Substitutions in an antibody Fv designed against an Acinetobacter CDI immunity protein

The target is a CDI immunity protein domain-containing protein from Acinetobacter.

Target sequence: MWLENVQNYYFVNGYHDLYHILKETISTNKMNYLNILFHISNGYGITSSEGCGFGLEQDYDHPEEFINIQFFMGDMQSSTMELCNFFETLVKTSECYLDTYPTDKKKIHEYIDKIRQKYT

Starting Fv, numbered sequentially along each chain: VH: QVQLVQSGAEVKKPGASVKVSCKGSGYNFTSGFLHWVRQAPGQRLEWIGEINPLVGETKYNQKFKGRVTLTVDISASTAYMELSSLRSEDTAVYYCAREGFEGDGFLALEIWGQGTLVTVSS VL: DVVMTQSPLSLPVTPGEPASISCRSSQSVVSNNGINLLNWYLQKPGQSPQLLIYGASNRASGVPDRFSGSGSGTDFTLKISRVEAEDVGVYYCMQSLKGPYTFGQGTKVEIK

This is the structural model for those sequences.
């Protein structure tokens, strides 16, 4: 699975929750990586098949209350992640994705640009 | 009209560095990757690397790693290629090129700059 | 690196006659979603390369329909149905599946 090629970047930086949410969501075919970026680019988080996930501003009743990524495991909050680190991690993950799926480069670029405009 | 316009010819001595510029116009500069390709006299085209102008991330041909640096100045719509520790075999025409605009990523170099001759001689 | 091999390296043609150029890659240049990442360029004398064909068989904007590309996997062909004087130059194939992107040696097409 292509995502394993970027696992070290996640774990060295302590982004374990994000890695496992992405891995579970992709490996169970709940969403592919393009779908995940599409949702994020529109301000929506994702939930894995195991009920772990995160929300973005559009998941909040009051979007102005959204300030960082808060990971949940069922009904419990786990780690948090700053938006700048979240964006940087998506850029790294997208580079890894494109090593395996280079023909998606234009779509990835469009989604990353939209995410950059929202969170940087 | 979409264009890439490069800086003028350079003459350098061995051991020096050169910085070639590539100014984009007629399109959103950050909308596609920029590539650098060179052609030594009578030789095939040789890919140097690419830069994502949106975030500044680069990939290099391993042959040039450690000697080449690609950068962008988004506000000037300009990309730069710097090649250090020049040798006579670096004498070539250096091109910038942009990936195509249409369709899903076919990873083709659709728009090319006019080329910049870099001559390295003692 | 993926090695790209063109043949012939020199192709003298009579105007109005067809021309055919072969490009072979040392490994498959097919993406995971079935796209051949094989592109053709023409470098006319004293000019920058210009894109002719992308994805093995798609003509770039403004390229005359006398140019056509075909092939898949490792074997590709560029055809010019009737060569014109403006078609002289060096033709290059390029793979863009795996970095570093690599070009063939070039095929010099000239009027005999």
């Amino acid at each position: 699975m292509w995502l394993e090629n970027v696992q070290n970047y996640y774990f060295v930086n302590g982004y374990h929750d994000l890695y496992h949410i992405l891995k579970e969501t992709i490996s169970t075919n709940k969403m592919n990586y393009l779908n995940i970026l599409f949702h994020i680019s529109n301000g929506y988080g994702i939930t894995s098949s195991e009920g772990c996930g995160f929300g973005l501003e559009q998941d909040y009743d009051h979007p102005e209350e959204f300030i960082n990524i808060q990971f949940f495991m069922g009904d419990m909050q786990s780690s948090t992640m700053e938006l700048c680190n979240f964006f940087e991690t998506l850029v790294k993950t997208s580079e890894c994705y494109l090593d395996t799926y280079p023909t998606d480069k234009k779509k990835i670029h469009e989604y990353i640009d939209k995410i950059r405009q929202k969170y940087t | 009209q979409v264009q890439l316009v490069q800086s003028g010819a350079e003459v350098k001595k061995p051991g020096a560095s050169v910085k070639v510029s590539c100014k984009g116009s007629g399109y959103n500069f950050t909308s596609g990757f920029l590539h650098w390709v060179r052609q030594a006299p009578g030789q095939r085209l040789e890919w140097i690397g690419e830069i994502n102008p949106l975030v500044g991330e680069t990939k290099y041909n391993q042959k040039f790693k450690g000697r080449v640096t690609l950068t962008v100045d988004i506000s000037a719509s300009t990309a730069y290629m710097e090649l250090s520790s020049l040798r006579s075999e670096d004498t070539a025409v250096y091109y910038c090129a942009r990936e195509g605009f249409e369709g899903d990523g076919f990873l083709a170099l659709e728009i090319w700059g006019q080329g910049t001759l870099v001559t390295v001689s003692s | 690196d993926v090695v790209m091999t063109q043949s012939p390296l020199s192709l003298p043609v009579t105007p109005g006659e067809p021309a055919s150029i072969s490009c072979r890659s040392s490994q498959s240049v097919v993406s995971n979603n079935g796209i051949n990442l094989l592109n053709w360029y023409l470098q006319k004398p004293g000019q920058s390369p210009q894109l002719l064909i992308y994805g093995a068989s798609n003509r770039a904007s403004g390229v005359p329909d006398r140019f056509s590309g075909s092939g898949s996997g490792t074997d590709f062909t560029l055809k010019i149905s009737r060569v014109e004087a403006e078609d002289v130059g060096v033709y290059y194939c390029m793979q863009s599946l795996k970095g570093p992107y690599t070009f063939g040696q070039g095929t010099k097409v000239e009027i005999k």

None of these antibodies has been made or assayed; all structures and binding effects are predictions.

The first variant of the starting Fv, which serves as the initial reference, is heavy-chain p.Glu50Ile + p.Gly105Lys. Glu50 in CDR-H2 forms a salt bridge with target Lys105, and Gly105 in CDR-H3 grazes target Thr103. Predicted affinity decreases sharply, and no reliable binding pose emerges. Removing an acidic partner of the target lysine and adding a positive charge could both contribute.

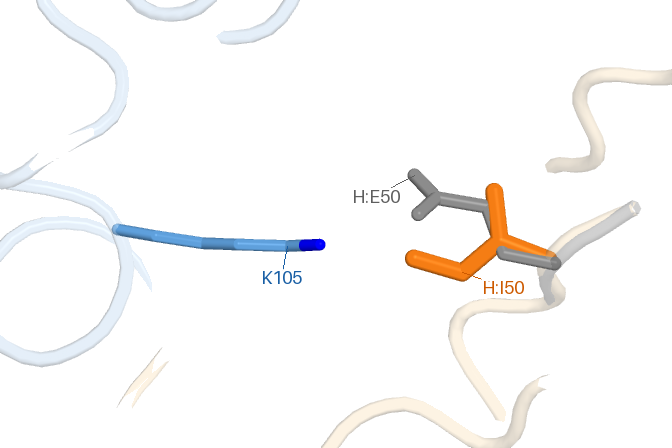
Heavy-chain p.Glu50Ile is overlaid on the reference pose beside target Lys105, with the old side chain gray, the new one orange and the target blue. Here and below, any dashes link polar atoms that lie close in one sampled model; the text goes by what most predictions agree on, which may be fewer bonds.

Heavy-chain p.Phe33Tyr alters a CDR-H1 ring that rests against target Lys105. The substitution is predicted to strengthen binding, and this variant becomes the reference. Tyr33 keeps that contact and also reaches target His109, while heavy-chain Glu57 gains a salt bridge with target Lys92 and heavy-chain Lys59 meets target Glu95. Tyrosine probably suits this polar surface because it adds a hydroxyl without sacrificing aromatic packing.

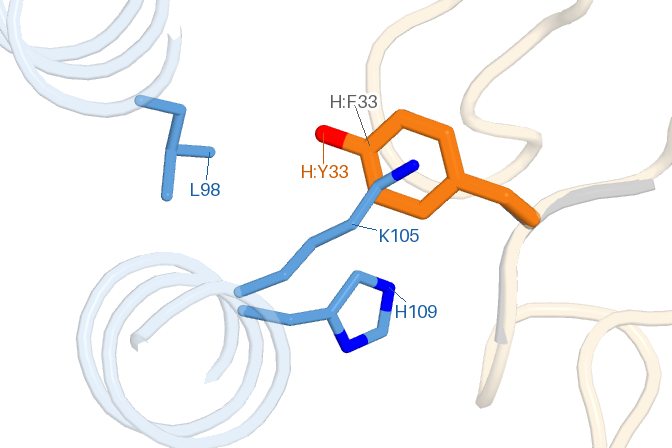
Heavy-chain p.Phe33Tyr is shown with target Leu98, Lys105 and His109.

The next variant is heavy-chain p.Tyr33Phe + light-chain p.Asn32Ile. Tyr33 lies against target Lys105 and His109, while Asn32 in CDR-L1 hydrogen-bonds to the backbone of target Thr100 and contacts target Tyr101. The pair comes out far behind in the prediction, with no dependable pose. Losing polar groups on both chains may be responsible, but this variant cannot separate their effects.

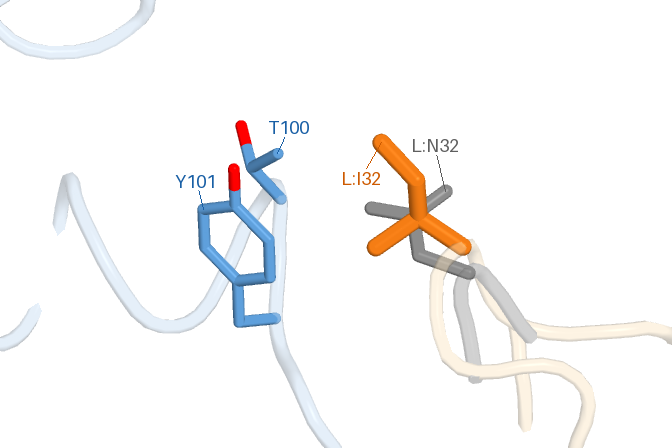
Light-chain p.Asn32Ile is shown with target Thr100 and Tyr101.

Heavy-chain p.Tyr33Pro + light-chain p.Asn33Thr replaces the same tyrosine together with a CDR-L1 asparagine that hydrogen-bonds to target Thr103. The calculation strongly disfavors the variant and leaves its placement uncertain. Proline lacks the aromatic surface and may distort CDR-H1, while threonine may be too short to preserve the hydrogen bond.

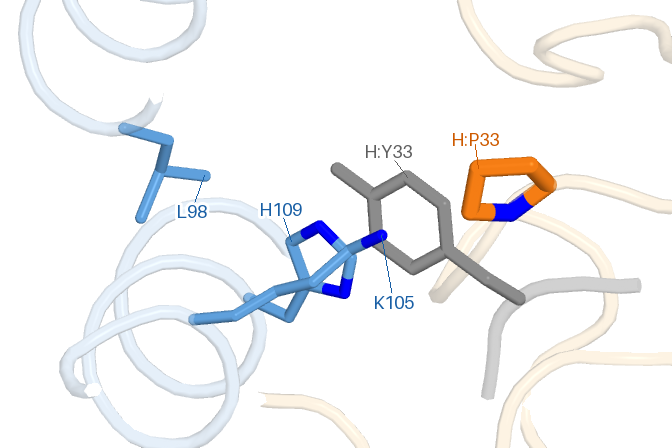
Heavy-chain p.Tyr33Pro appears beside target Leu98, Lys105 and His109.

Heavy-chain p.Glu57Lys reverses a charge in CDR-H2. Glu57 contacts target Val91 and pairs with target Lys92, although it also lies near the negative target Glu95. The substitution is predicted to impair binding severely, and no convincing complex is obtained. Repulsion from target Lys92 plausibly outweighs any attraction to that glutamate.

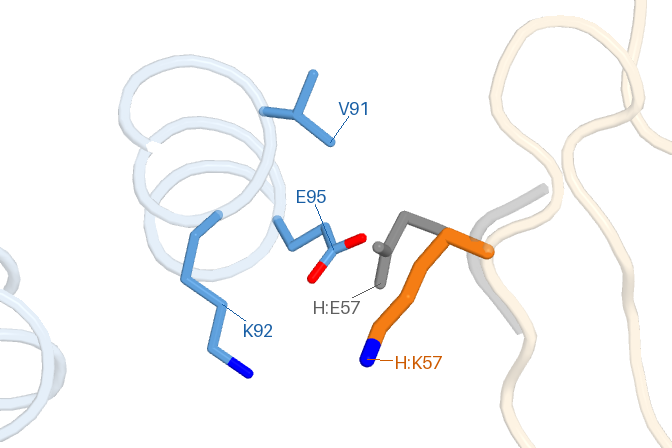
Heavy-chain p.Glu57Lys is shown with target Val91, Lys92 and Glu95.

Also in CDR-H2, heavy-chain p.Asn52His replaces an amide that hydrogen-bonds to target His109. Predicted affinity decreases greatly. The pose is too uncertain to assign contacts, but the larger imidazole may be unable to fit the same space or reproduce the bond's geometry.

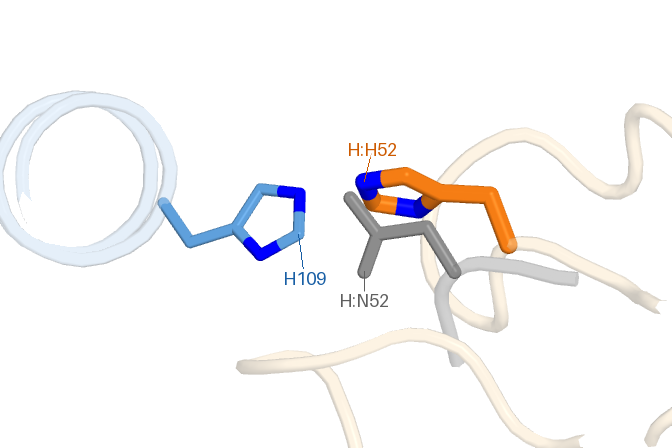
Heavy-chain p.Asn52His appears next to target His109.

Heavy-chain p.Leu107Tyr + light-chain p.Asn32Asp changes the CDR-H3 leucine lying against target Pro102 and Lys105, along with the asparagine at target Thr100 and Tyr101. The combination is predicted to weaken binding markedly and yields no settled pose. Tyrosine may crowd the target loop, and aspartate cannot donate a side-chain hydrogen bond as asparagine can; either could matter.

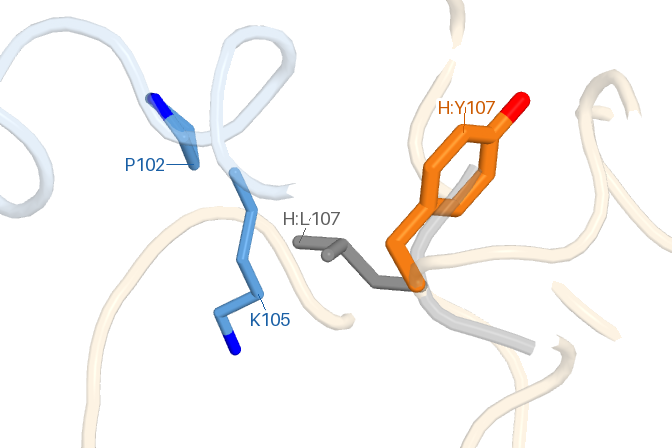
Heavy-chain p.Leu107Tyr is shown with target Pro102 and Lys105.

In heavy-chain p.His35Asp + p.Leu54Ser, the original CDR-H1 histidine only brushes target Lys105, whereas the CDR-H2 leucine nestles against His109, Ile112, Asp113 and Arg116 on a target helix. The variant falls far behind in the prediction and cannot be placed reliably. Serine would cover much less of the helix than leucine, although the new aspartate may share responsibility.

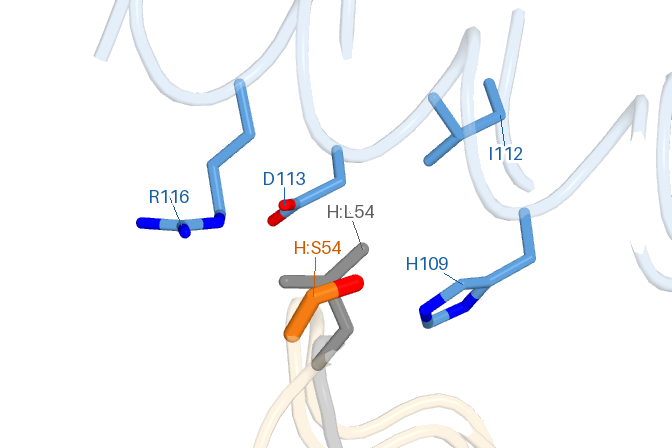
Heavy-chain p.Leu54Ser appears with target His109, Ile112, Asp113 and Arg116.

Light-chain p.Ser31Arg enlarges a CDR-L1 residue in marginal contact with target Thr103. It is heavily disfavored by the calculation, which finds no trustworthy pose. So slight a contact does not explain the result, but a long, positive side chain may be hard to accommodate beside the target loop.

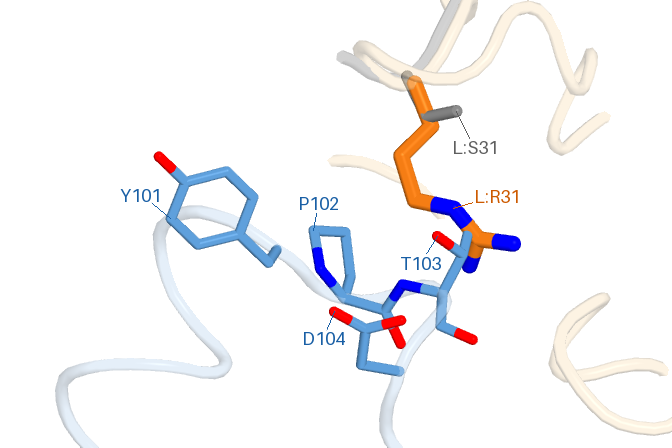
Light-chain p.Ser31Arg is overlaid on the reference pose with target Tyr101, Pro102, Thr103 and Asp104.

Light-chain p.Asn32Ile, now on its own, replaces the asparagine that bonds to the target Thr100 backbone and touches target Tyr101. Predicted affinity is essentially unchanged, and the reference is retained. Ile32 lies against both residues, so nonpolar contact may offset the lost hydrogen bond. The large penalty seen alongside heavy-chain p.Tyr33Phe therefore seems to depend on losing the tyrosine as well.

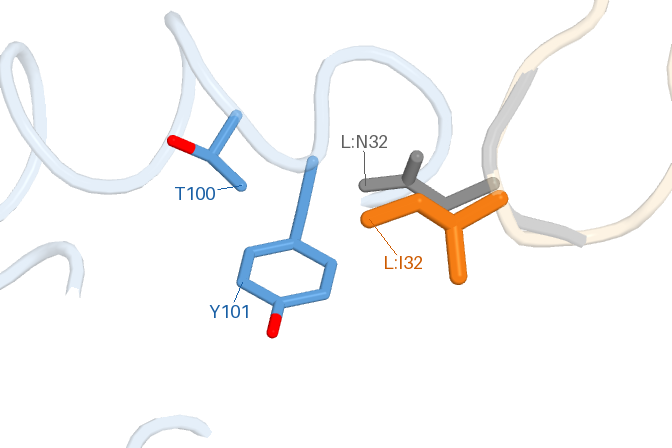
Light-chain p.Asn32Ile appears beside target Thr100 and Tyr101.

Heavy-chain p.Gly105Ser + light-chain p.Tyr101Trp alters CDR-H3 and CDR-L3 residues that skim target Thr103 and Lys105, respectively. The pair is predicted to improve binding, and both substitutions enter the reference. Ser105 makes no persistent target contact, and Trp101 still only skims the lysine. Elsewhere, target Glu95 gains a hydrogen bond from heavy-chain Tyr33 and a salt bridge with heavy-chain Lys59, and its acidic neighbor becomes heavy-chain Glu50 instead of Glu57. Heavy-chain Asp104 loses its packing and salt bridge with target Lys106. The benefit appears indirect and cannot be assigned to either substitution.

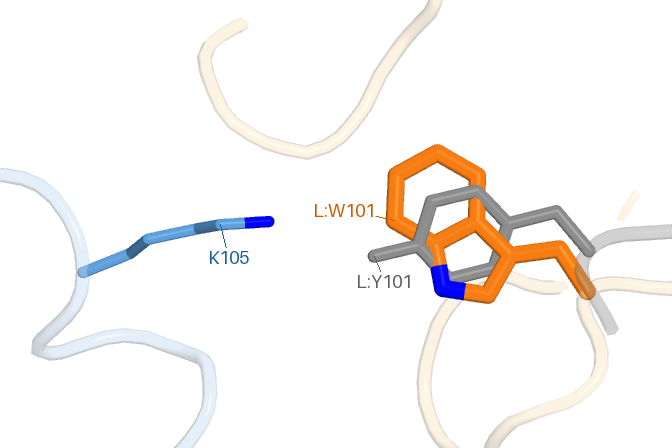
Light-chain p.Tyr101Trp is shown with target Lys105.

Heavy-chain p.Glu57Val removes a glutamate that now lies along target Val91, Lys92 and Glu95 and forms a salt bridge with the lysine. The variant comes out about level in the prediction and is not carried forward. Val57 contacts only target Glu95, with which heavy-chain Lys59 loses its packing and a backbone hydrogen bond. The Glu57 salt bridge thus seems dispensable, suggesting that the earlier lysine was penalized for its charge or length.

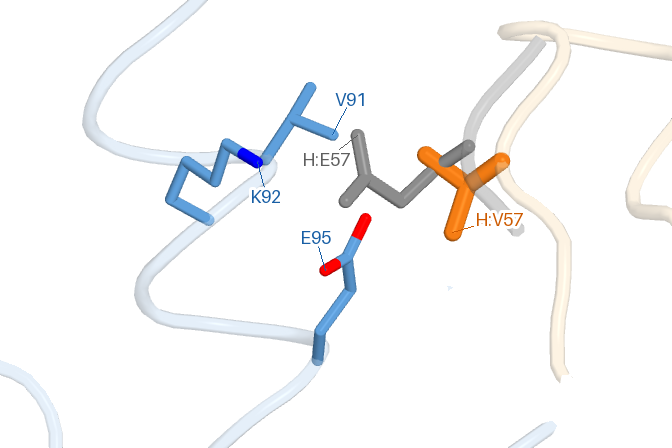
Heavy-chain p.Glu57Val appears with target Val91, Lys92 and Glu95.

Light-chain p.Asn33Ile replaces the asparagine that both touches and hydrogen-bonds to target Thr103. Binding is predicted to weaken greatly, and the complex has no well-defined pose. Isoleucine cannot form that bond and, like the threonine tried here earlier, branches close to the backbone, which may fit this site poorly.

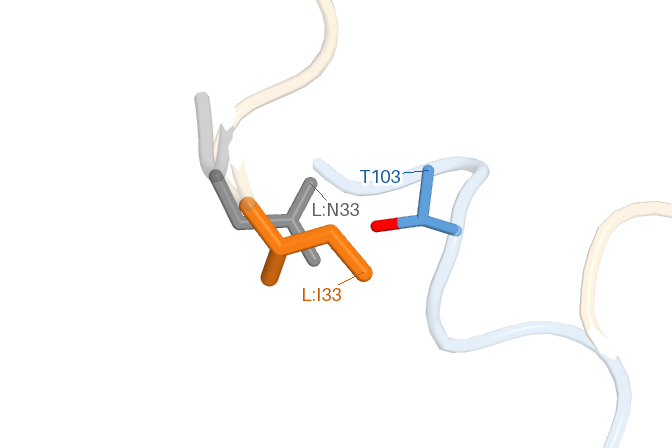
Light-chain p.Asn33Ile is overlaid on the reference pose beside target Thr103.

Heavy-chain p.Leu107His changes the leucine that, in the current reference, rests on target Pro102 and Thr103. Predicted affinity decreases steeply. His107 contacts target Pro102 and Lys105, while heavy-chain Glu50 loses its salt bridge to that lysine and heavy-chain Lys59 loses its packing and backbone hydrogen bond with target Glu95. A polar ring here probably disturbs the neighboring charge pairs, which would also fit the earlier tyrosine variant.

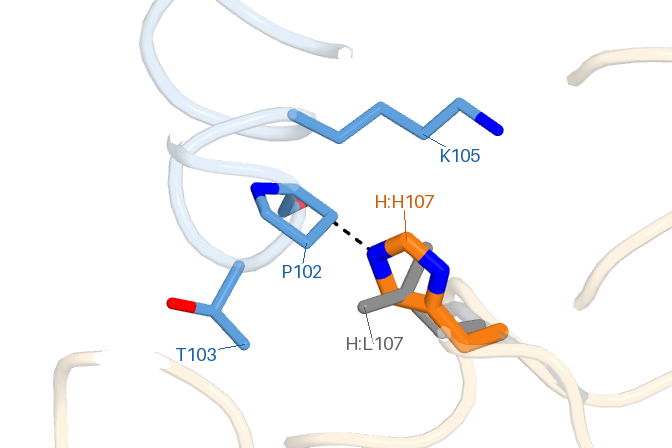
Heavy-chain p.Leu107His is shown with target Pro102, Thr103 and Lys105.

Heavy-chain p.Gly100Asp adds an acidic side chain at a CDR-H3 position with no lasting target contact. Predicted affinity increases, and the variant becomes the reference. Asp100 only grazes target Lys106, but the backbones of heavy-chain Gly103 and Ser105 now hydrogen-bond to that residue; heavy-chain Lys59 loses its packing with target Glu95. Aspartate may steady the loop in a suitable shape while placing a complementary charge near target Lys106.

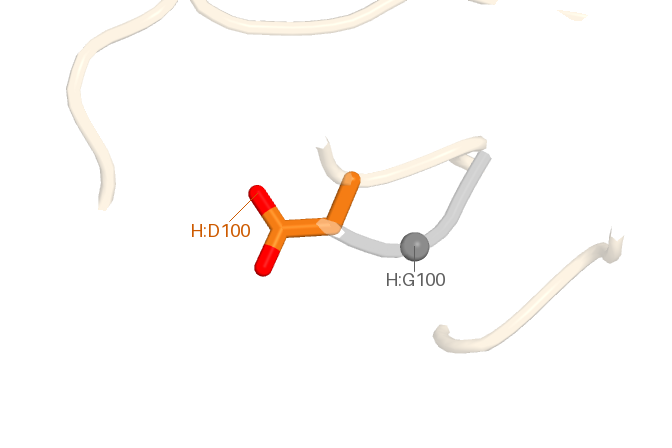
Heavy-chain p.Gly100Asp is shown with no target residue near enough to draw.

Heavy-chain p.Gly103Arg replaces the CDR-H3 glycine whose backbone now bonds to target Lys106. The variant comes out behind in the prediction. Arg103 makes only glancing contact with that lysine, heavy-chain Ser105 shifts its hydrogen bonding from target Lys106 to the target Thr103 backbone, and heavy-chain Leu107 loses its packing on that threonine. Glycine probably permits a loop shape that a bulky, positive residue does not.

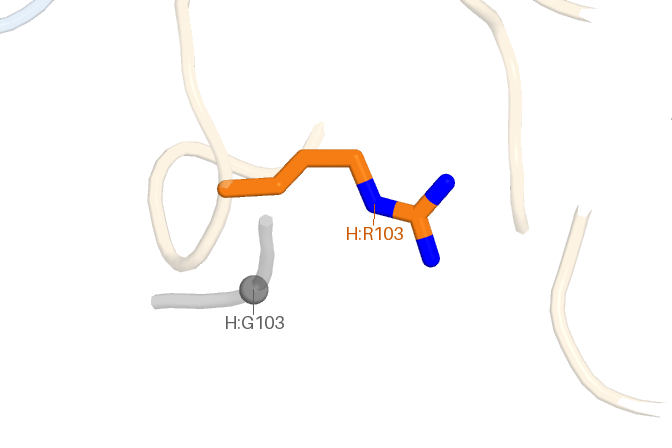
Heavy-chain p.Gly103Arg is shown with no target residue within drawing range.

Heavy-chain p.Glu99Tyr replaces a CDR-H3 glutamate that lies against target Lys105 and forms a salt bridge with it. The substitution is predicted to impair binding severely. Tyr99 scarcely reaches the lysine, the backbone bonds from heavy-chain Gly103 and Ser105 to target Lys106 disappear, and heavy-chain Leu107 no longer rests on target Thr103. The likely cause is the lost charge pair, compounded by a rearranged loop.

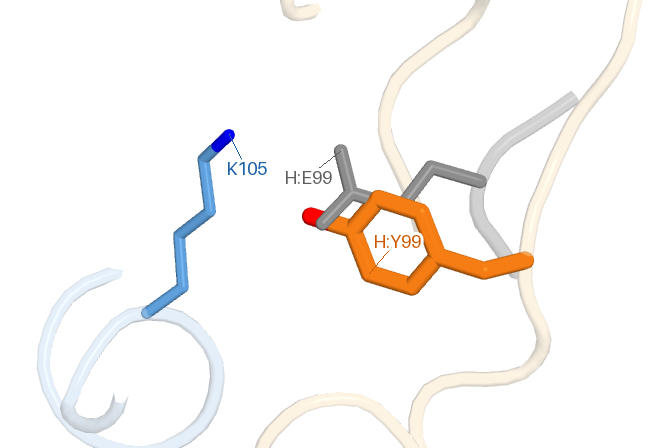
Heavy-chain p.Glu99Tyr appears beside target Lys105.

The best design of the series carries heavy-chain p.Phe33Tyr + p.Gly100Asp + p.Gly105Ser and light-chain p.Tyr101Trp. It comes out far ahead of the starting Fv in the prediction, and its interface is modelled with confidence.

Final Fv: VH: QVQLVQSGAEVKKPGASVKVSCKGSGYNFTSGYLHWVRQAPGQRLEWIGEINPLVGETKYNQKFKGRVTLTVDISASTAYMELSSLRSEDTAVYYCAREDFEGDSFLALEIWGQGTLVTVSS VL: DVVMTQSPLSLPVTPGEPASISCRSSQSVVSNNGINLLNWYLQKPGQSPQLLIYGASNRASGVPDRFSGSGSGTDFTLKISRVEAEDVGVYYCMQSLKGPWTFGQGTKVEIK

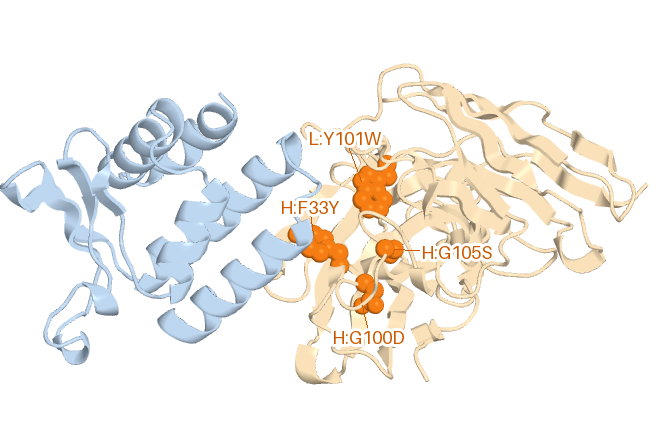
The final complex is shown with the target pale blue, the Fv pale orange and the side chains that differ from the start as orange spheres.

Overall, the predictions favor a binder that meets target Lys105 with acidic side chains at heavy-chain positions 50 and 99, and with a tyrosine at heavy-chain position 33 that can also bond to target Glu95. They favor a CDR-H3 with Asp100 and Gly103 that presents its backbone to target Lys106; heavy-chain Ser105 and light-chain Trp101 are supported only as a pair. In the model, nonpolar heavy-chain Leu54, Val55 and Phe101 cover the target's helical surface, and heavy-chain Lys59 pairs with target Glu95 and Asp99. The target loop around Pro102 and Thr103 is best matched by aliphatic heavy-chain Leu107 and the amide of light-chain Asn33, supported by light-chain Ile35 and Leu37.

Valine at heavy-chain position 57 and isoleucine at light-chain position 32 are each tolerated without predicted gain. The calculation disfavors long, positive side chains at heavy-chain positions 57 and 103 and light-chain position 31, isoleucine at light-chain position 33, and the polar rings tried in place of heavy-chain Asn52, Glu99 and Leu107.